Target, an acyl carrier protein from Pseudonocardiaceae: MGQGGTPGRDDIVAILAGLDGRSADDVPERIESMELAWLVHQVEQRYGVRVELDEDQYGRMTTVSGAADVLREAIGTT

Starting antibody Fv: VH: QVQLVQSGAEVKKPGASVKVSCKASGYTFTLYPIHWVRQAPGQGLEWMGYIEPEYGNAKYNEKFKGKATMTSDTSASTAYMELSSLRSDDTAVYYCARQSLSSLALDYWGQGTTVTVSS VL: DIVMTQSPSTLSASVGDRVTITCKASQSIDNFLAWYQQKPGKAPKLLISDTDRLESGVPSRFSGSGSGTEFTLTISSLQPDDFATYFCQQYSFSPSTFGQGTKLEIK

Predicted structure:
């Protein structure tokens, strides 16, 4: 569901796949730092929010699973 | 306070190599990519690539593949860029800069390292 | 590669003037644009990120606007300390690219 509230794992994979036109099946669990910044920007645009994170939160977003958790926590508190 | 301190100026002959260092302090080194940007005399800024210190992987502007090698030493909080087979048109000031996690912009810059290549 | 074209290349203005520097991208870069100030012999300094987000410690006389392909940096009341060269940078597409710079000269 994601779009009505927060992005889920599948939403994040879809966003990352869109970065360079690759298949969702080709999106690795590890998120590179350039991808991470792009992911946060896309989430802000699609969910209409401003996402402000600290270093500890960004450190947890090096994986798709971690990104889902952090974004759910950060967006869910607004 | 965030600080990037680069190694000193270098004068090299054509064909030599140079390795520029960029020592970081005041933040968690492994979280932030380090970019390298050059500025030839009287010219604008040119993006060369970045390294992600946590994983040791680098991404290069295709123009500099084979010329530049970017590495890091996480135990020393230091990034490095080596330029090989130097030519006179490699003469420039080379900057390291930290990528912001929130905006992708380069929020802190080293003081620059002048590399002069002359015969 | 995305070409970033700045105008004007050189701008002469007096203290107290309102000045505007323009940056045009060869294709849409959304809001992924930064502005830097560079003084002679110094490293660039980040002023504005994501088109309009003023960096901490940067005077409020600096502002940014635009979207897509056209972006502006505005200095509302020019001060002597603002003499510098200004660069825009896009970071929407790899390789990241800079504008050629605008030299702001104080009359």

The site was mostly helical, running from target Glu32 through Met34, Ala37 and Trp38 to His41, and taking in Glu55 and Tyr58. It offered hydrophobic side chains alongside acidic ones, and the heavy-chain loops made most of the starting contacts. Residues are numbered sequentially along each chain, not by an antibody scheme. All structures and effects on binding were computed, not measured.

## Trial 1

Heavy-chain E52L + L104Y ranked lower than the starting design. In CDR-H2, Glu52 had hydrogen-bonded to target Ser33 while lying near the like charge of target Glu32. In CDR-H3, Leu104 had rested against target Met34 and Ala37. The variant could not be placed reliably, so neither change could be singled out.

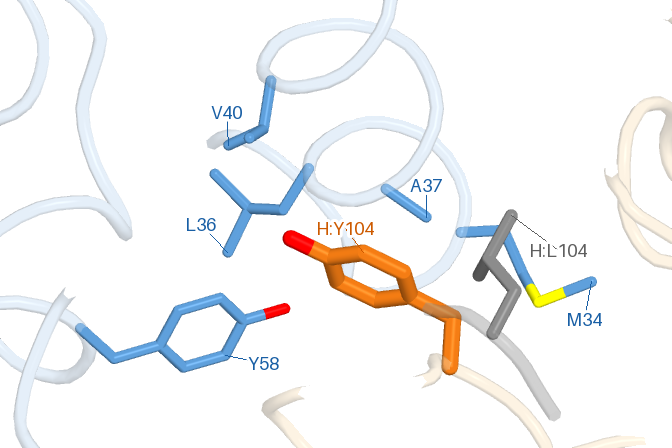
Heavy-chain L104Y near target Met34, Ala37 and Tyr58, with the old side chain gray, the new one orange and target residues blue. In every panel, a dashed line is a polar contact in that particular model; the discussion ignores those that don't recur across predictions.

## Trial 2

Computed binding went down with heavy-chain L104D + light-chain N31S. Light-chain Asn31 had only grazed target His41, whereas heavy-chain Leu104 had covered target Met34 and Ala37. No dependable pose emerged, but a carboxylate would plausibly be costly to bury against those nonpolar residues.

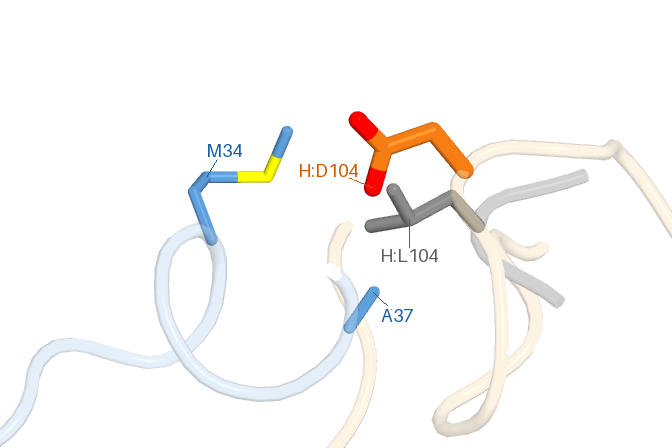
Heavy-chain L104D beside target Met34 and Ala37.

## Trial 3

Light-chain D30R + F32T gave a poorer predicted binder. Within CDR-L1, Asp30 had made no lasting contact, while Phe32 had lain against target Trp38 and His41. Threonine may have been too small and polar to cover those rings, although the pose was uncertain and the arginine could also have contributed.

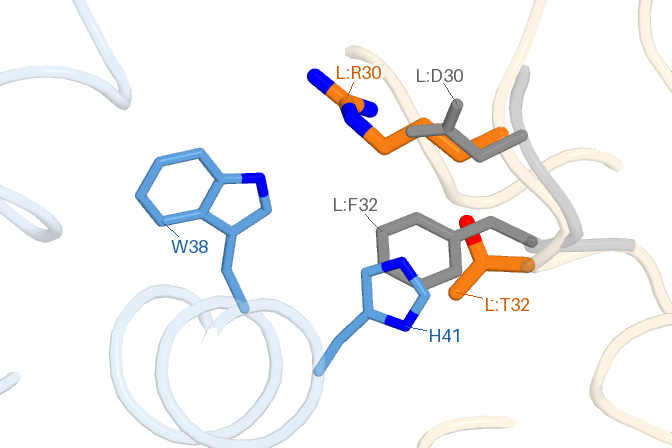
Light-chain D30R + F32T, overlaid on the earlier pose, with target Trp38 and His41.

## Trial 4

Heavy-chain L104Y alone left predicted affinity about the same. Tyrosine kept the contacts with target Met34 and Ala37 and added a hydrogen bond to the Met34 backbone, while heavy-chain Lys59 lost its salt bridge to target Glu32. There appeared to be room for a ring, but no net benefit.

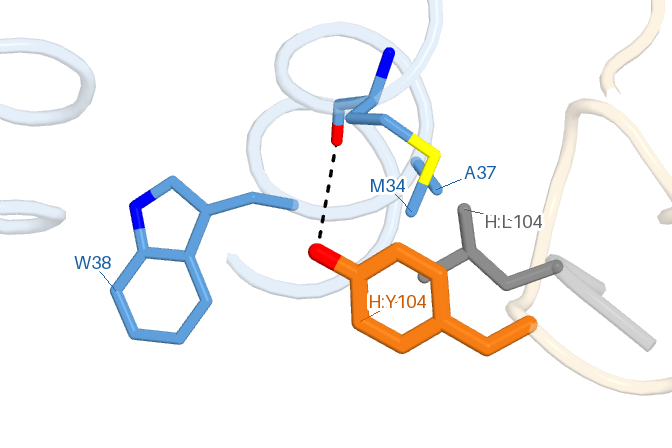
Heavy-chain L104Y with target Met34, Ala37 and Trp38.

## Trial 5

Heavy-chain Y55D ranked about level with the start. The CDR-H2 tyrosine had leaned on target Arg30, and aspartate instead sat near the like charge of target Glu32. Heavy-chain Glu54 gained a salt bridge to target Arg30 as heavy-chain Lys59 lost its own to Glu32, so gains and losses may have cancelled.

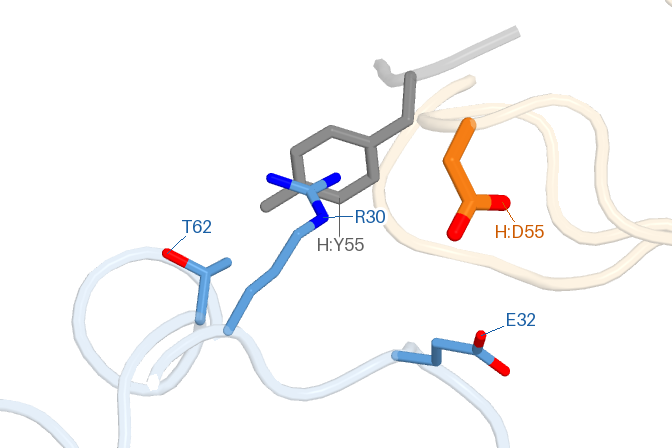
Heavy-chain Y55D with target Arg30, Glu32 and Thr62.

## Trial 6

With heavy-chain Y50N + Y55N, computed binding was essentially unchanged. The tyrosines had packed against target Met34 and Arg30, respectively, and the shorter asparagines hardly reached the target. A new salt bridge from heavy-chain Glu54 to target Arg30 may have compensated.

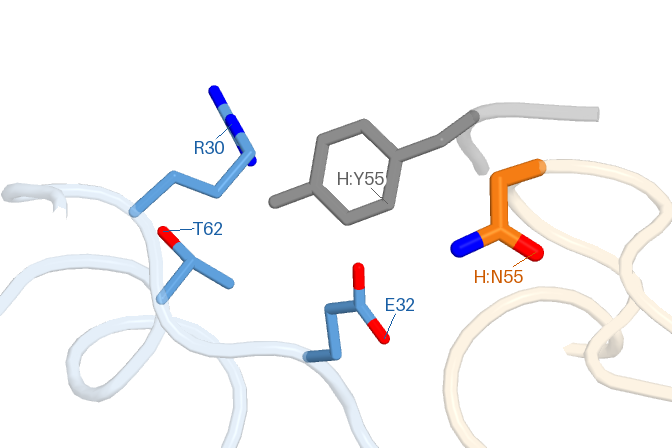
Heavy-chain Y55N near target Arg30, Glu32 and Thr62.

## Trial 7

Heavy-chain T28E + N57I was expected to reduce affinity. Thr28 in CDR-H1 had hydrogen-bonded to target Glu55, and Asn57 in CDR-H2 had brushed target Arg30 and Glu32. Replacing a hydrogen-bond donor with an acid beside target Glu55 could have caused repulsion, though there was no reliable pose to confirm it. The start remained the best design so far.

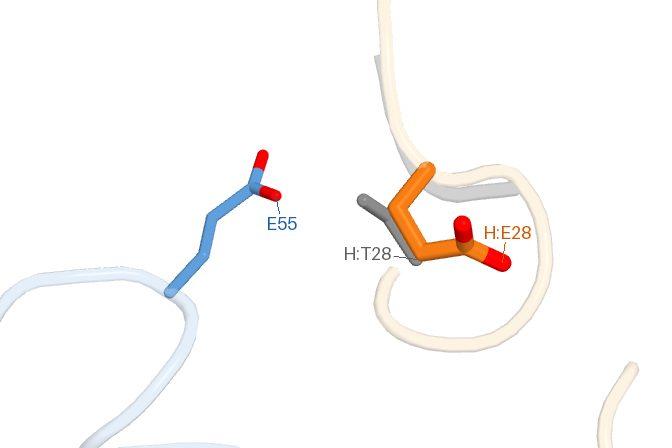
Heavy-chain T28E, overlaid on the earlier pose, beside target Glu55.

## Trial 8

Predicted affinity was higher with heavy-chain Q99L + light-chain F32L, which became the best design so far. Gln99 in CDR-H3 had scarcely reached target Ser33 and Met34, whereas leucine packed against the methionine, a good nonpolar match. Light-chain Leu32 kept the contact with target His41 but gave up Trp38.

The pose shifted, bringing heavy-chain Pro33 and Glu52 onto target Met34 and taking heavy-chain Leu104 off it. Heavy-chain Tyr32 lost its hydrogen bond to target Glu55, and heavy-chain Lys59 lost its salt bridge. Better enclosure of the methionine may explain the gain, but neither change was tried alone.

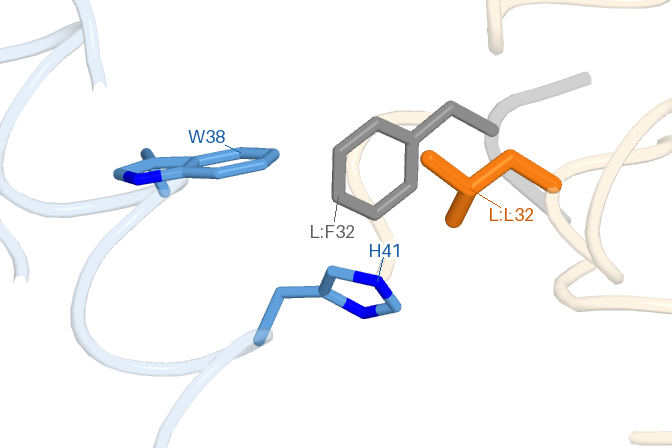
Light-chain F32L with target Trp38 and His41.

## Trial 9

Heavy-chain L101M + light-chain R53E ranked lower than the trial 8 design. Leu101 in CDR-H3 had contacted target Ala37 and Tyr58, and Arg53 in CDR-L2 had lain against target Arg50 despite their like charges. Reversing that charge might have seemed helpful, but the variant had no trustworthy pose and the contacts left the decline unexplained.

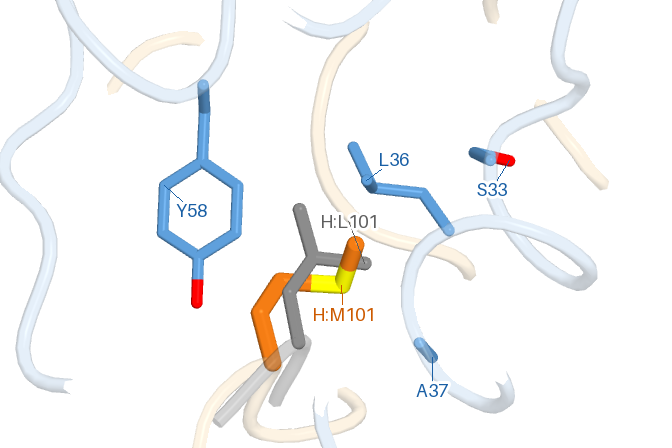
Heavy-chain L101M among target Ser33, Leu36, Ala37 and Tyr58.

## Trial 10

Heavy-chain L101R + S102K made a poorer predicted binder. Arg101 stayed against target Tyr58 and formed a backbone hydrogen bond to it, but lost leucine's contact with target Ala37. Lys102 formed a salt bridge to target Glu52, where serine had made only glancing contacts. The new polar interactions perhaps failed to repay the cost of putting a charge in a hydrophobic spot.

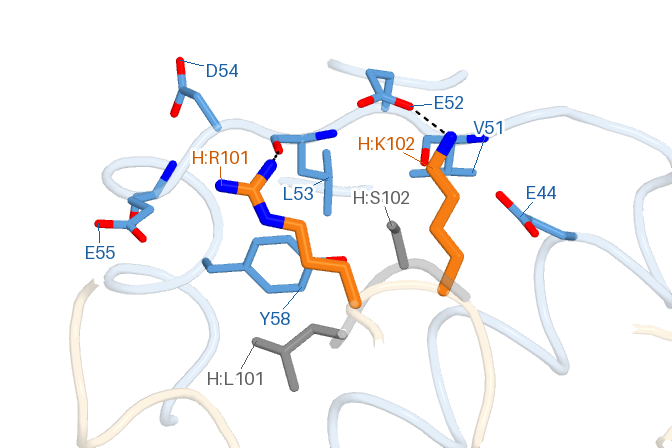
Heavy-chain L101R + S102K with target Glu44, Glu52, Glu55 and Tyr58.

## Trial 11

For heavy-chain Y32R + light-chain R53K, predicted affinity was lower. Heavy-chain Tyr32 had only skimmed target Ser33, Glu55 and Tyr58, and arginine formed a salt bridge to that glutamate. Light-chain Lys53 sat against target Arg50 much as arginine had. These contacts did not account for the loss.

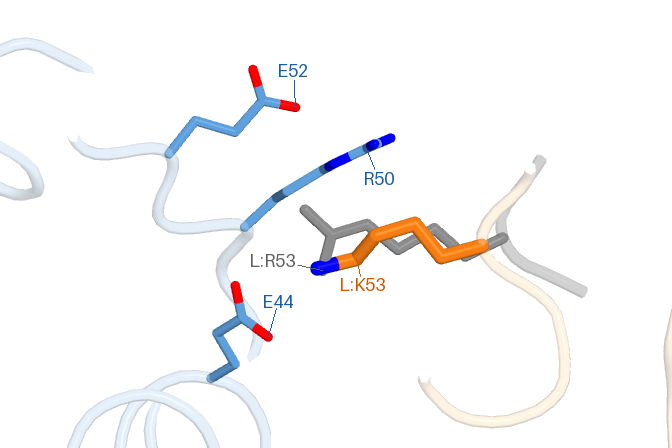
Light-chain R53K near target Glu44, Arg50 and Glu52.

## Trial 12

Computed binding held roughly steady with heavy-chain N57D + L104M, and the pair was not kept. Asp57 exchanged a hydrogen bond to target Glu32 for a close approach of like charges. Met104 retained leucine's contacts with target Ala37 and His41 and also reached Trp38, possibly offsetting the repulsion.

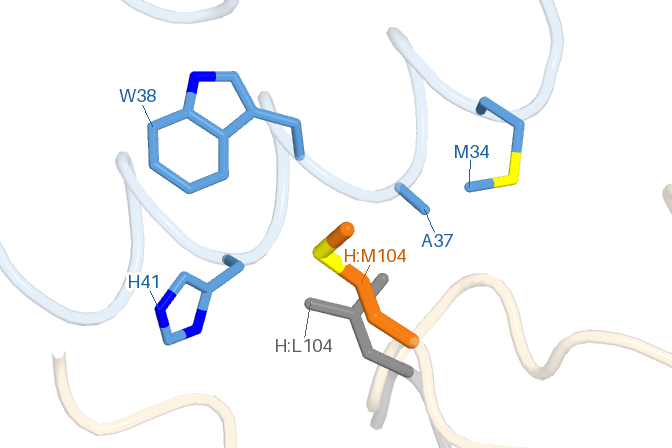
Heavy-chain L104M with target Met34, Ala37, Trp38 and His41.

## Trial 13

Heavy-chain Y27L + Y55W ranked about the same as the best design so far, still that of trial 8. Position 27 remained at the fringe of target Glu55. Trp55 covered target Arg30 and Glu32 as tyrosine had, without the hydrogen bond to Arg30, while heavy-chain Tyr32 regained its bond to target Glu55.

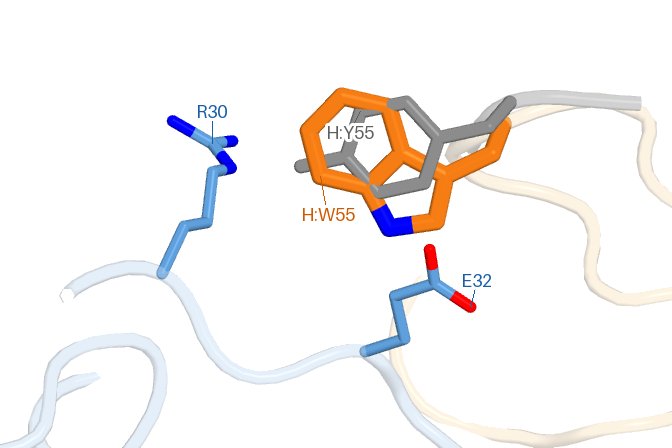
Heavy-chain Y55W beside target Arg30 and Glu32.

## Trial 14

Heavy-chain E52L + Y55S was expected to enhance affinity greatly, and both changes were carried forward. Leu52 removed a negative charge beside target Glu32 and packed against both that residue and target Met34. Ser55 gave up tyrosine's contacts with target Arg30 and hydrogen-bonded to Glu32. Heavy-chain Glu54 also settled against target Ser33, bonding to its side chain and backbone.

Relief of repulsion and a closer fit of CDR-H2 offered a likely explanation. However, E52L had also been part of the lower-ranked pair in trial 1, so any benefit from it may have depended on Ser55 or on the trial 8 changes.

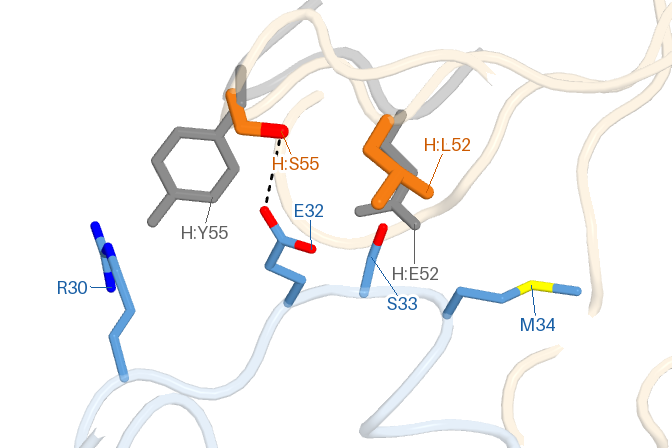
Heavy-chain E52L + Y55S with target Arg30, Glu32, Ser33 and Met34.

## Trial 15

Computed binding went up with light-chain P95L, making it the best design so far. Neither proline nor leucine at this CDR-L3 position made steady contact with the target, so the effect was presumably indirect, perhaps through loop shape. Heavy-chain Leu104 and light-chain Leu32 both gained contact with target Trp38, and heavy-chain Tyr32 hydrogen-bonded to target Glu55. In exchange, light-chain Leu32 and Arg53 no longer packed against target His41 and Arg50, respectively.

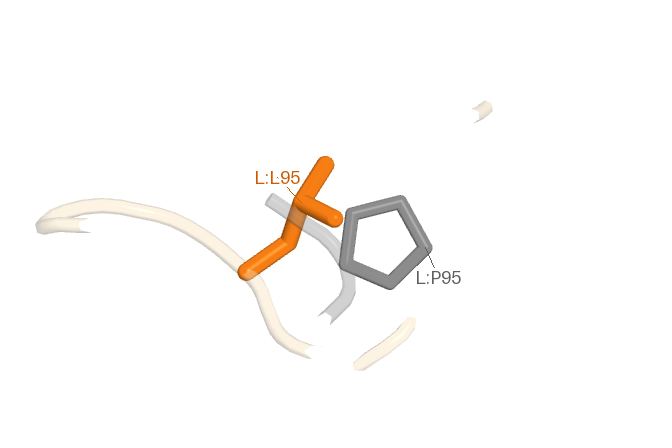
Light-chain P95L, with no target residue near enough to be drawn.

## Trial 16

Heavy-chain Y32N + L101F ranked lower than the trial 15 design. Asn32 lost tyrosine's hydrogen bond to target Glu55 and only grazed Ser33. Phe101 kept the contact with target Tyr58 but not Ala37, and heavy-chain Leu31 came away from target Gly59. The short asparagine, the bulky ring or both could have been responsible.

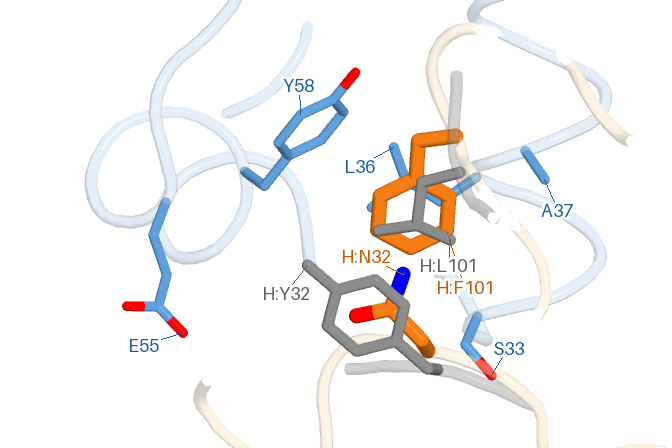
Heavy-chain Y32N + L101F with target Ser33, Ala37, Glu55 and Tyr58.

## Trial 17

Heavy-chain P33R produced a far poorer predicted binder. The CDR-H1 proline had fitted against target Ser33 and Met34, and the variant could not be positioned with confidence. A long, charged side chain probably did not suit this close contact, and the loop may also have relied on proline's rigidity.

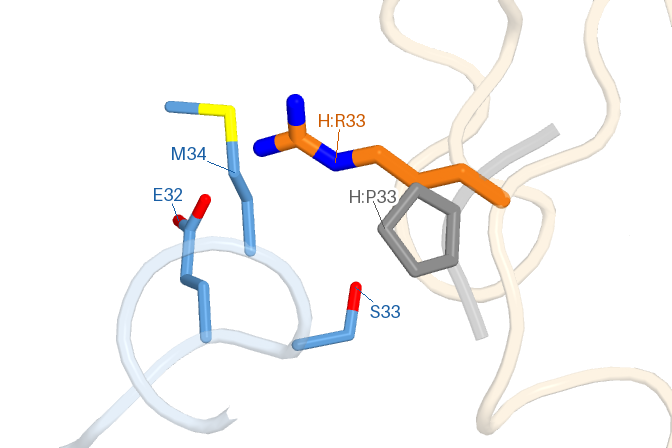
Heavy-chain P33R near target Glu32, Ser33 and Met34.

## The final design

The best design overall came from trial 15: VH: QVQLVQSGAEVKKPGASVKVSCKASGYTFTLYPIHWVRQAPGQGLEWMGYILPESGNAKYNEKFKGKATMTSDTSASTAYMELSSLRSDDTAVYYCARLSLSSLALDYWGQGTTVTVSS VL: DIVMTQSPSTLSASVGDRVTITCKASQSIDNLLAWYQQKPGKAPKLLISDTDRLESGVPSRFSGSGSGTEFTLTISSLQPDDFATYFCQQYSFSLSTFGQGTKLEIK

It carried heavy-chain E52L + Y55S + Q99L and light-chain F32L + P95L. It ranked far higher than the start, and its interface was predicted with confidence.

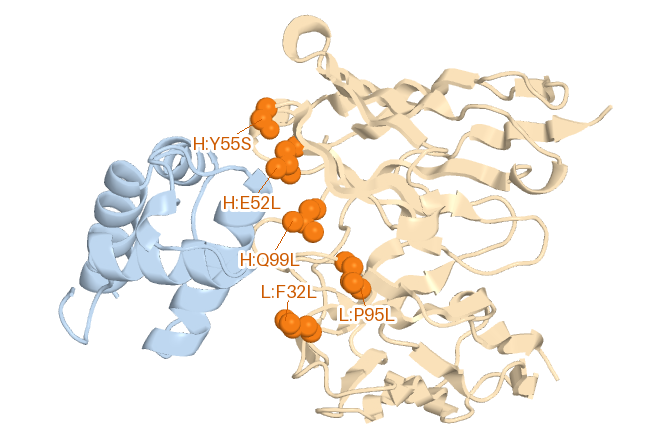
The whole final complex, with the target pale blue, the binder pale orange and side chains that differ from the start as orange spheres.

## What the predictions favored

The predictions favored nonpolar cover for the target's hydrophobic residues. Heavy-chain Pro33, Tyr50, Leu52 and Leu99 surrounded target Met34, while heavy-chain Leu101 spanned target Ala37 and Tyr58. Heavy-chain Leu104 and light-chain Leu32 and Phe93 met target Trp38, with Phe93 also reaching target Leu19, Met34 and Glu35. Tyrosine or methionine appeared acceptable at heavy-chain 104, and leucine was preferred to proline at light-chain 95, away from direct contact.

At the target's acidic residues, they favored neutral hydrogen-bond donors: heavy-chain Thr28 and Tyr32 for target Glu55, and heavy-chain Ser55 and Asn57 for target Glu32. Heavy-chain Glu54 supplied an acceptor for target Ser33.

The clearest thing to avoid was arginine in place of heavy-chain Pro33. Paired changes argued more tentatively against acids at heavy-chain 28 or 104, threonine at light-chain 32, and replacing heavy-chain Tyr32 or Leu101. No variant that added a salt bridge ranked higher, and the predictions instead favored fitted hydrophobic side chains bordered by hydrogen bonds.